# Tuning a minibinder against phospholipase A2

The target is phospholipase A2 from Chaetothyriales.

Target sequence: MHISPLTHPLVLLLLSPLPHLTTALPSFNAPRQTPALEEETDRLIFTTSMSEFQSARSAQSPPELDWTSNGCTASPDNPLGFDFLASCQRHDFGYRNYKAQDRFTEPARETIDDNFRDDMYAQCASEGGLEGVCRGVADLYYEAVRAFGSKKRGVEIEVAGWEIRE

Starting binder sequence: MSKLEKKFAKKMSKFTKNHKKYDKEYAKAEKDEDSDEEKLDELYDEMYDSYEEVMDVIEEAFEESEEEEKKKKQ

Co-folded model of the target and the binder:
Amino acid sequence: MHISPLTHPLVLLLLSPLPHLTTALPSFNAPRQTPALEEETDRLIFTTSMSEFQSARSAQSPPELDWTSNGCTASPDNPLGFDFLASCQRHDFGYRNYKAQDRFTEPARETIDDNFRDDMYAQCASEGGLEGVCRGVADLYYEAVRAFGSKKRGVEIEVAGWEIRE
Amino acid sequence: MSKLEKKFAKKMSKFTKNHKKYDKEYAKAEKDEDSDEEKLDELYDEMYDSYEEVMDVIEEAFEESEEEEKKKKQ
Repeated sequence: MHISPLTHPLVLLLLSPLPHLTTALPSFNAPRQTPALEEETDRLIFTTSMSEFQSARSAQSPPELDWTSNGCTASPDNPLGFDFLASCQRHDFGYRNYKAQDRFTEPARETIDDNFRDDMYAQCASEGGLEGVCRGVADLYYEAVRAFGSKKRGVEIEVAGWEIRE
Repeated sequence: MSKLEKKFAKKMSKFTKNHKKYDKEYAKAEKDEDSDEEKLDELYDEMYDSYEEVMDVIEEAFEESEEEEKKKKQ
């Protein structure tokens, strides 16, 4: 026995021929990877400020791009507390959308990884007296994505911390 | 240069070297010339272990920086 709020309206509307079938079908958007979306992807990774990228991410604009991020999950709870979340989110965005666009080559991965280091260094400039330690973590994260960010063994991580190959 | 900075540089160099070793062996396996899964697993484990050693040094450096900040406030 179920008393879902949607049960009553849906039962009545299912006897009506049209409205929710029409609205459901148009709302399923398969991602289309047009040249315009590729150009916007590149702008969001390589040209926009981190503040501008984060605004686009919060709005999920454009919605056709993949905004999924695991953050810095290969080093969850960075024990040093440096705020690299935004940098990791842009790095995930670059990897995921380049893969969806069939553009994820090793040269492209290197440019995305280089931008990741630049983003972390920019964050480190705001860390005050801990900037040197912050840049050390950034150097480690950069080498980790160079080492582990490729799917050479079929196990994917977004930052260091391979568990087990599948 | 501090003791921890030297230790960091040493551990980073070890990680970078292990990464290069793994990449070389992976390239052989990708060509299917001499696929040695056991060697790949060993090199991967060494690479991962050396990564964690760098993380350990960074944690130690952060703790040292926190202690120095407390002393300046005193």

All structures and binding effects here are model predictions, and experiments might show something different.

## Trial 1

Ile58, on binder helix 2, rests against target Leu80, Val137 and Leu140. Does the Ile58 to Val variant show enhanced predicted affinity over the starting design?

Prediction: Yes, enhanced. Valine keeps target Leu80 and Val137 but leaves Leu140, and the binder shifts. A shorter hydrophobic side chain may let the helix settle more comfortably. Val58 is carried forward.

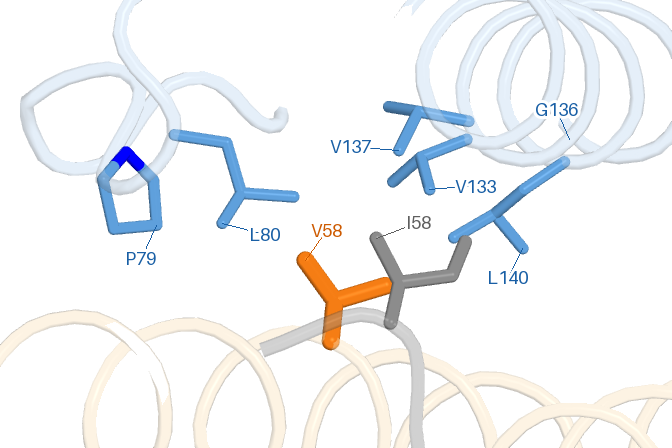
Ile58 to Val, with the old side chain gray, the new one orange, and target residues including Leu80, Val137 and Leu140 blue. Only one of the repeated predictions is pictured each time, with dashes for its possible hydrogen bonds; only those that persist from model to model count as bonds in the text.

## Trial 2

Binder Tyr26 touches target Lys152 and Arg153, hydrogen bonding to the former's backbone. Binder Tyr44 meets target Phe148, Met55 meets target Leu140, and Asp23 has no stable partner. Is binding predicted to improve with Asp23 to Gln, Tyr26 to Leu, Tyr44 to His and Met55 to Lys?

Prediction: No, it is far worse. The binder cannot be placed reliably. Losing the tyrosine contacts or putting a charge beside target Leu140 could each contribute.

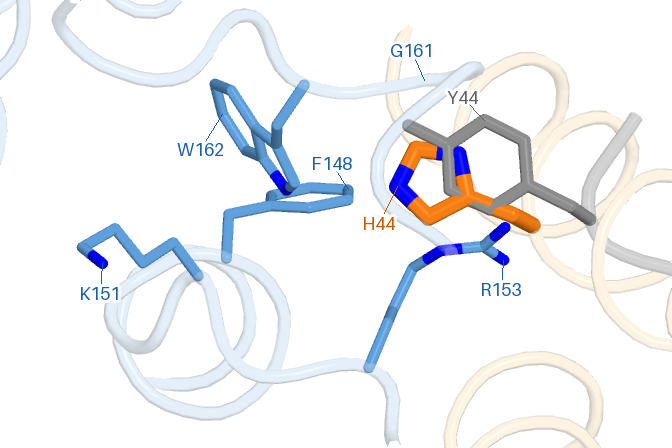
Tyr44 to His near target Phe148, Lys151 and Arg153.

## Trial 3

Phe15, on binder helix 1, lies across target Leu140, Glu143, Ala144, Ala147 and Phe148. After Phe15 to Val, is the binder expected to bind worse than the best design so far?

Prediction: Yes, far worse. No dependable binding position emerges. The target's small alanines probably leave room for a broad ring, a space that valine cannot fill despite being hydrophobic.

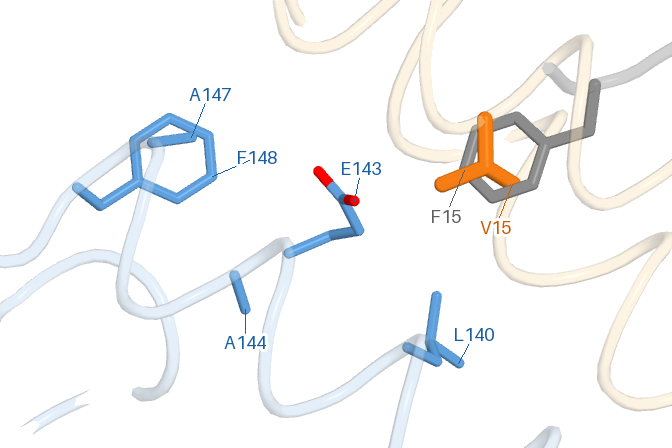
Phe15 to Val near target Leu140, Ala144, Ala147 and Phe148.

## Trial 4

Phe62, on binder helix 2, touches target Leu80. Does the Phe62 to Tyr variant show enhanced predicted affinity over the best design so far?

Prediction: No, comparable. The binder shifts, bringing Tyr62 against target Asp77 and Asn78, and Met12 against target Asp139. With its added hydroxyl, the ring seems to trade a hydrophobic neighbor for polar ones without net gain. Phe62 stays.

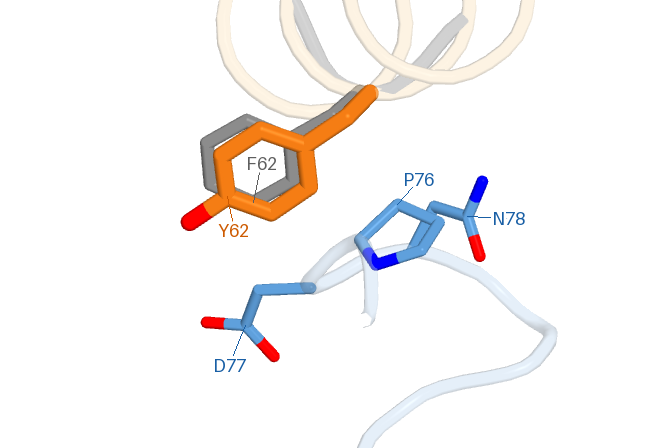
Phe62 to Tyr near target Pro76, Asp77 and Asn78, with the old binder overlaid on the new pose.

## Trial 5

Met55, on binder helix 2, leans on target Leu140. Is the binder predicted to bind better with Met55 to Gln?

Prediction: No, worse. Glutamine only grazes target Leu140, and binder Met47 loses target Ala147. Although the side chains are similar in length, a polar amide probably suits the leucine less well than methionine's hydrophobic tip.

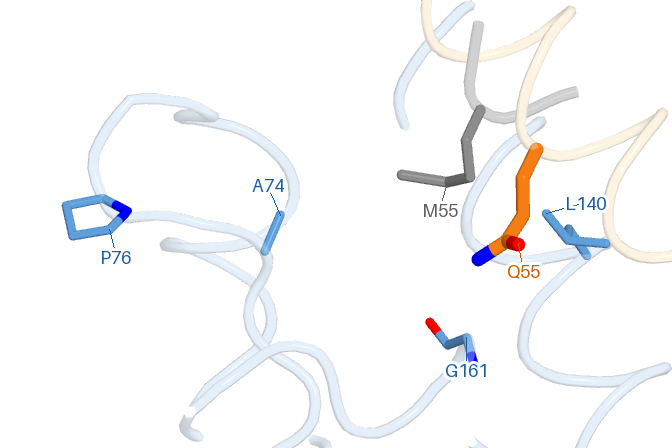
Met55 to Gln near target Ala74, Pro76 and Leu140.

## Trial 6

On binder helix 1, Met12 contacts target Leu140 and Glu143, while Phe15 covers the patch around target Ala144. Binder Tyr22 brushes target Lys152, and Glu30 has no regular partner. Is predicted binding worse after Met12 to His, Phe15 to Leu, Tyr22 to Trp and Glu30 to Arg?

Prediction: Yes, far worse. The binder's placement becomes uncertain. Losing the Phe15 ring is a plausible cause, given trial 3, but the other replacements may matter too.

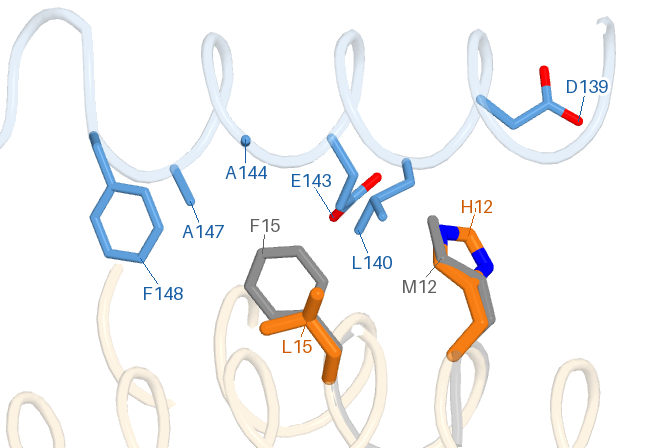
Phe15 to Leu and Met12 to His near target Leu140, Glu143 and Phe148, overlaid on the earlier design's pose.

## Trial 7

Binder Met12 sits about a helical turn from Phe15, against target Leu140 and Glu143. Does the Met12 to Trp variant show enhanced predicted affinity?

Prediction: No, greatly diminished. No convincing arrangement of the complex is found. Flexible methionine can bend along the target helix, whereas tryptophan's rigid double ring may be too bulky.

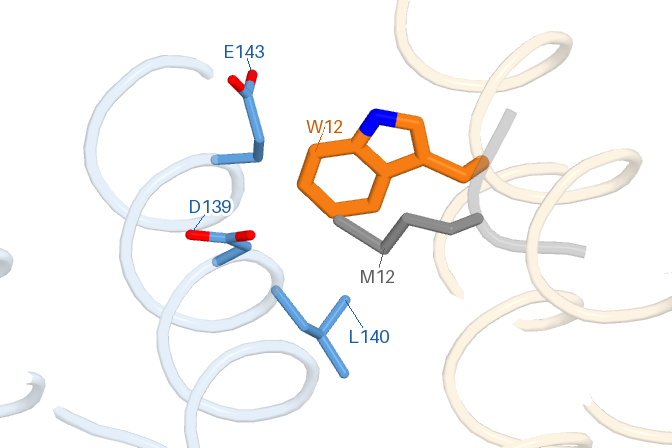
Met12 to Trp near target Asp139, Leu140 and Glu143.

## Trial 8

Binder Tyr22 lightly touches target Lys152. On binder helix 2, Val54 meets target Leu140, Phe62 meets target Leu80, and Ser65 makes no lasting contact. Is the binder predicted to bind better with Tyr22 to Phe, Val54 to Ala, Phe62 to Tyr and Ser65 to Ile?

Prediction: Yes, better. Phe22 rests more fully on target Lys152, Ala54 and Tyr62 keep their predecessors' partners, and Ile65 grazes target Leu130. Binder Met12 gains target Asp139, and Met55 gains target Tyr141. A smaller residue at 54 may allow a closer fit, but no replacement can take sole credit, and Tyr62 alone made little difference. All four are carried forward.

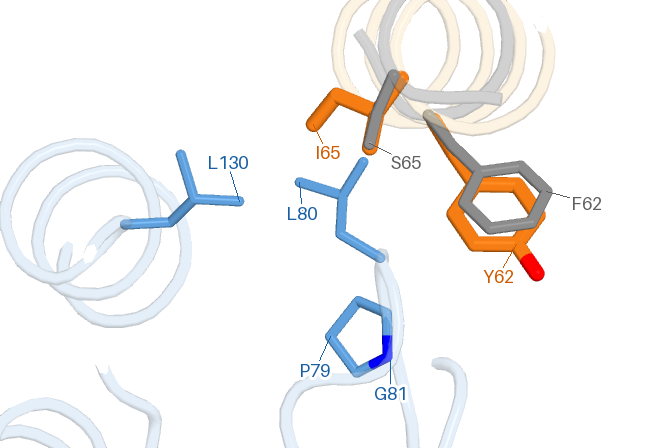
Phe62 to Tyr and Ser65 to Ile near target Pro79, Leu80 and Leu130.

## Trial 9

Binder His19 hydrogen bonds to target Glu143 and touches Arg146 and Ala147. Binder Tyr26 meets target Lys152, Tyr48 meets target Phe148, and Ser13 has no consistent partner. After Ser13 to Asp, His19 to Phe, Tyr26 to Leu and Tyr48 to Thr, is predicted binding worse than for the best design so far?

Prediction: Yes, far worse. The binder has no reliable placement. Phenylalanine cannot reproduce histidine's hydrogen bond, and removing the tyrosine rings may add to the cost.

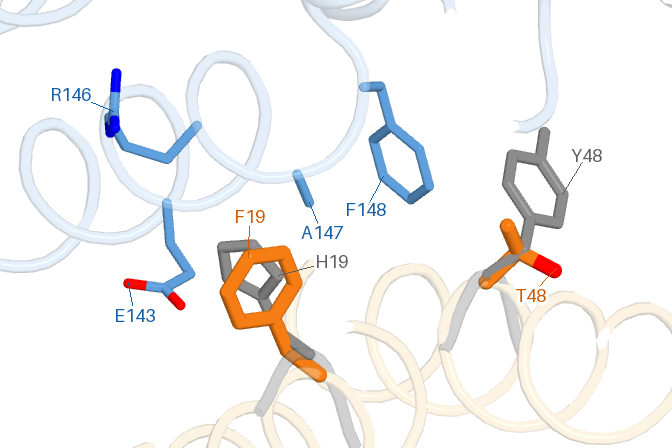
His19 to Phe and Tyr48 to Thr near target Glu143 and Phe148, overlaid on the earlier design's pose.

## Trial 10

Tyr51, on binder helix 2, lies against target Leu140, Ala144 and Phe148, and hydrogen bonds to target Ser75 and the Ala74 backbone. Does the Tyr51 to Phe variant show enhanced predicted affinity?

Prediction: No, greatly diminished. Without its hydroxyl, the ring loses those hydrogen bonds and also leaves target Phe148. The binder moves: its Tyr62 and Ile65 settle on target Leu130, but its Phe15 loses target Leu140, Ala144 and Ala147. The hydroxyl probably helps align the whole interface.

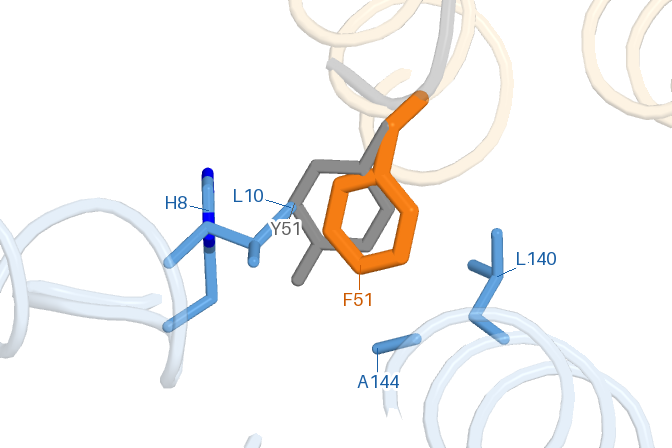
Tyr51 to Phe near target His8, Leu10, Leu140 and Ala144, with the old binder overlaid on the new pose.

## Trial 11

Glu37, on binder helix 2, has no sustained contact with the target. Is the binder predicted to bind better with Glu37 to Arg?

Prediction: No, about the same. Arginine finds no stable partner either, though the binder shifts and its Tyr26 hydrogen bonds to the target Lys152 backbone. Charge seems to matter little at this peripheral position. Glu37 stays.

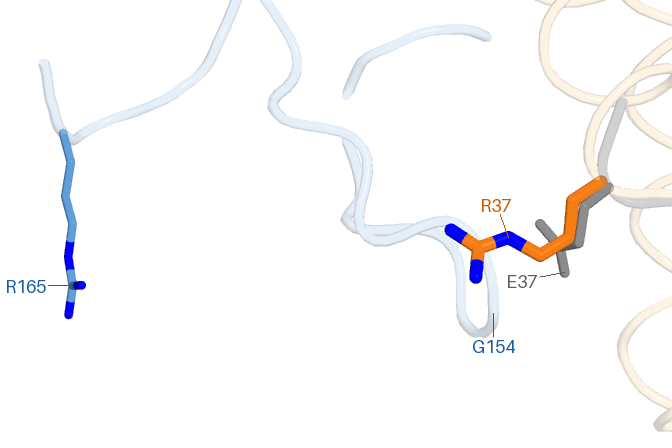
Glu37 to Arg with target Gly154 and Arg165.

## Trial 12

His19, on binder helix 1, combines a hydrogen bond to target Glu143 with contacts to Arg146 and Ala147. Is the binder expected to bind worse after His19 to Met?

Prediction: Yes, far worse. Methionine touches target Glu143 and Ala147, but the hydrogen bond and the Arg146 contact disappear. Binder Tyr51 gains target Trp162. Filling the space at 19 apparently cannot substitute for histidine's polar ring.

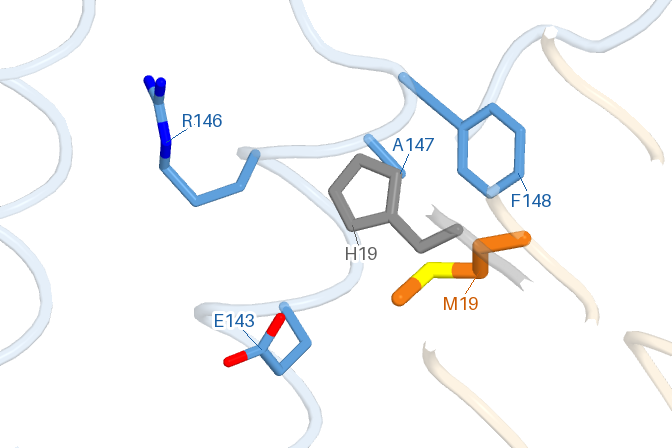
His19 to Met near target Glu143, Arg146 and Ala147.

## Trial 13

Binder Glu5 skims target Val133, Phe15 covers the patch around target Ala144, and Tyr44 meets target Phe148 and Arg153. Binder Glu37 lacks a regular partner. Does a variant with Glu5 to Gly, Phe15 to Asp, Glu37 to Asp and Tyr44 to Phe show enhanced predicted affinity?

Prediction: No, greatly diminished. No trustworthy binding position emerges. Asp15 is a likely contributor, since it would put a negative charge on a hydrophobic surface beside target Glu143, but its effect is not isolated.

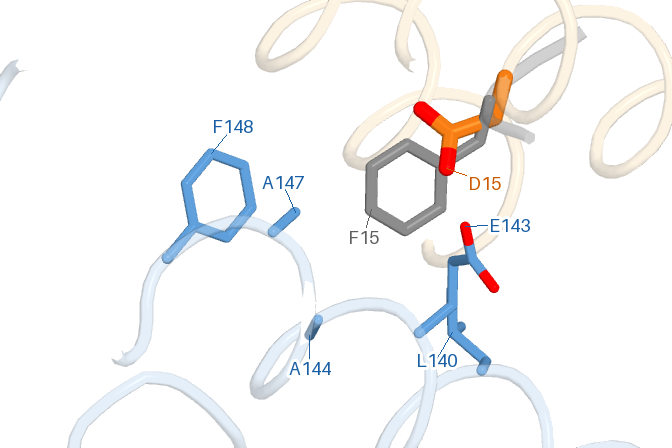
Phe15 to Asp near target Leu140, Glu143 and Ala144, overlaid on the earlier design's pose.

## Trial 14

Binder His19 holds its ring beside target Arg146 and Ala147 while hydrogen bonding to Glu143. Is the binder predicted to bind better with His19 to Gln?

Prediction: No, far worse. Glutamine keeps target Ala147 but hydrogen bonds to the Arg146 backbone instead of Glu143. The binder shifts, its Tyr51 losing target Phe148 as its Ile65 settles on target Leu130. Together with trial 12, this suggests that histidine's shape and particular bonding partner matter more than polarity alone.

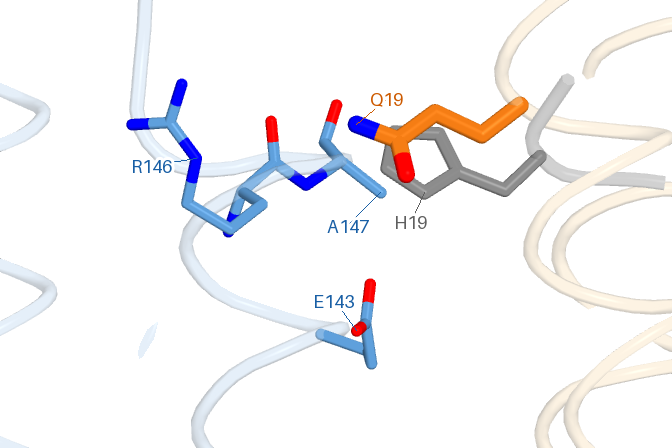
His19 to Gln near target Glu143, Arg146 and Ala147.

## Trial 15

Binder Phe15 spans the patch from target Leu140 to Phe148, and binder Tyr48 also meets Phe148. Binder Tyr62 touches target Leu80, while Ile65 brushes target Leu130. Is predicted binding worse after Phe15 to Lys, Tyr48 to Ile, Tyr62 to Ile and Ile65 to Met?

Prediction: Yes, far worse. In the shifted complex, Ile48 meets target Phe148 and Ile164, Ile62 keeps target Leu80, and Met65 reaches target Leu80 and Leu130. However, Lys15 has no stable partner, and binder Met12 loses target Asp139 and Glu143. Gains at the edges probably cannot offset losses at the center.

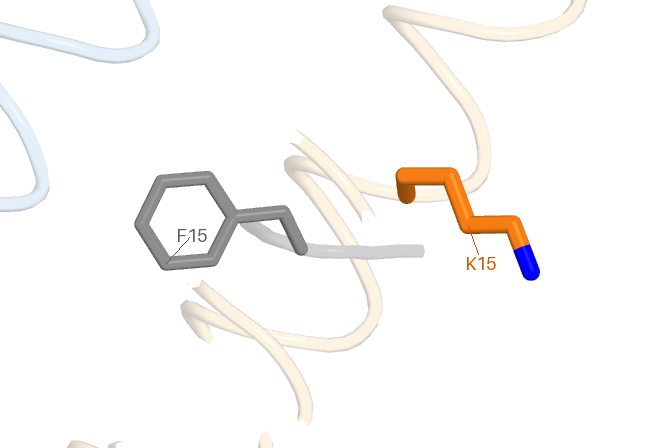
Phe15 to Lys, with the old binder overlaid on the new pose and no target residue close enough to draw.

## Trial 16

Binder Phe8 rests on target Gly136 and Leu140, Phe15 on the patch around target Ala144, and Tyr48 on target Phe148. Binder Asp45 makes no lasting contact. Does a variant with Phe8 to Gln, Phe15 to Met, Asp45 to Gly and Tyr48 to Asp show enhanced predicted affinity?

Prediction: No, greatly diminished. Gln8 only grazes the old partners, Met15 keeps just target Leu140 and Glu143, and Asp48 moves to target Val159 and Ala160. Binder Asp23 and Tyr26 switch from target Lys152 to Lys151. Removing several aromatic rings may let the binder slide, and glycine may loosen helix 2.

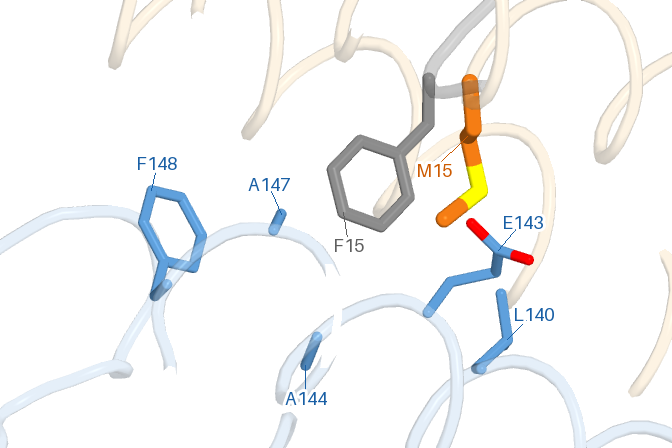
Phe15 to Met near target Leu140, Glu143 and Phe148.

## Trial 17

Binder His19 hydrogen bonds to target Glu143, and Asp23 forms a salt bridge with target Lys152. Binder Ala54 touches target Leu140, while Glu59 has no consistent partner. Is the binder predicted to bind better with His19 to Met, Asp23 to Ala, Ala54 to Val and Glu59 to Gln?

Prediction: No, far worse. The complex cannot be modelled with confidence. Met19 was already costly alone, and removing the charge needed for the salt bridge may compound the loss.

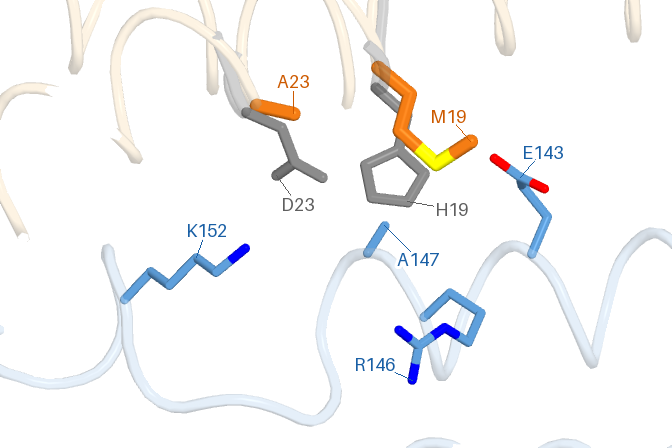
His19 to Met and Asp23 to Ala near target Glu143 and Lys152, overlaid on the earlier design's pose.

## Trial 18

Binder Phe15 covers the patch around target Ala144, Met55 contacts target Ser75, Pro76, Leu140 and Tyr141, and Tyr62 meets target Leu80. Binder Glu37 has no regular partner. After Phe15 to Asn, Glu37 to Gln, Met55 to His and Tyr62 to Met, is predicted binding worse than for the best design so far?

Prediction: Yes, worse. Asn15, Gln37 and Met62 make only glancing contacts, and the binder shifts away from target Lys152. His55 keeps target Leu140 and hydrogen bonds to target His8. Reduced hydrophobic contact probably hurts, though the contacts do not clearly explain why the drop is smaller than in other trials replacing Phe15.

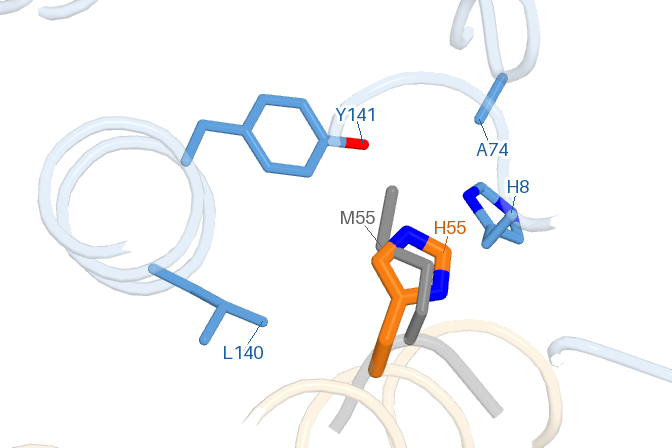
Met55 to His near target His8, Leu140 and Tyr141, with the old binder overlaid on the new pose.

## The best design and what the target favors

The best design overall comes from trial 8 and is predicted to bind far better than the start. It carries Tyr22 to Phe, Val54 to Ala, Ile58 to Val, Phe62 to Tyr and Ser65 to Ile.

Final binder sequence: MSKLEKKFAKKMSKFTKNHKKFDKEYAKAEKDEDSDEEKLDELYDEMYDSYEEAMDVVEEAYEEIEEEEKKKKQ

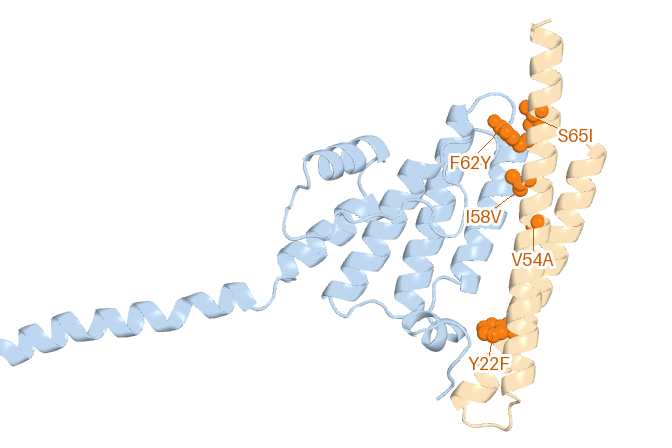
The final complex, with the target pale blue, the binder pale orange, and side chains that differ from the start as orange spheres.

The predictions favor a binder that covers the hydrophobic stripe of target Leu140, Ala144, Ala147 and Phe148, with precise hydrogen bonds alongside. On the binder, that means a phenylalanine ring at 15, histidine at 19 to reach target Glu143, and tyrosine at 51 to reach target Ala74 and Ser75. Flexible, hydrophobic methionines suit binder positions 12 and 55.

Around this core, the predictions favor valine over isoleucine at 58. Binder Phe22, Ala54, Tyr62 and Ile65 are supported only as a group. Binder Asp23 and Asp41 form modelled salt bridges with target Lys152 and Arg153, though neither is tested alone.

The predictions argue against a smaller or charged residue at binder position 15, tryptophan at 12, a polar residue at 55, replacing His19, or removing the Tyr51 hydroxyl.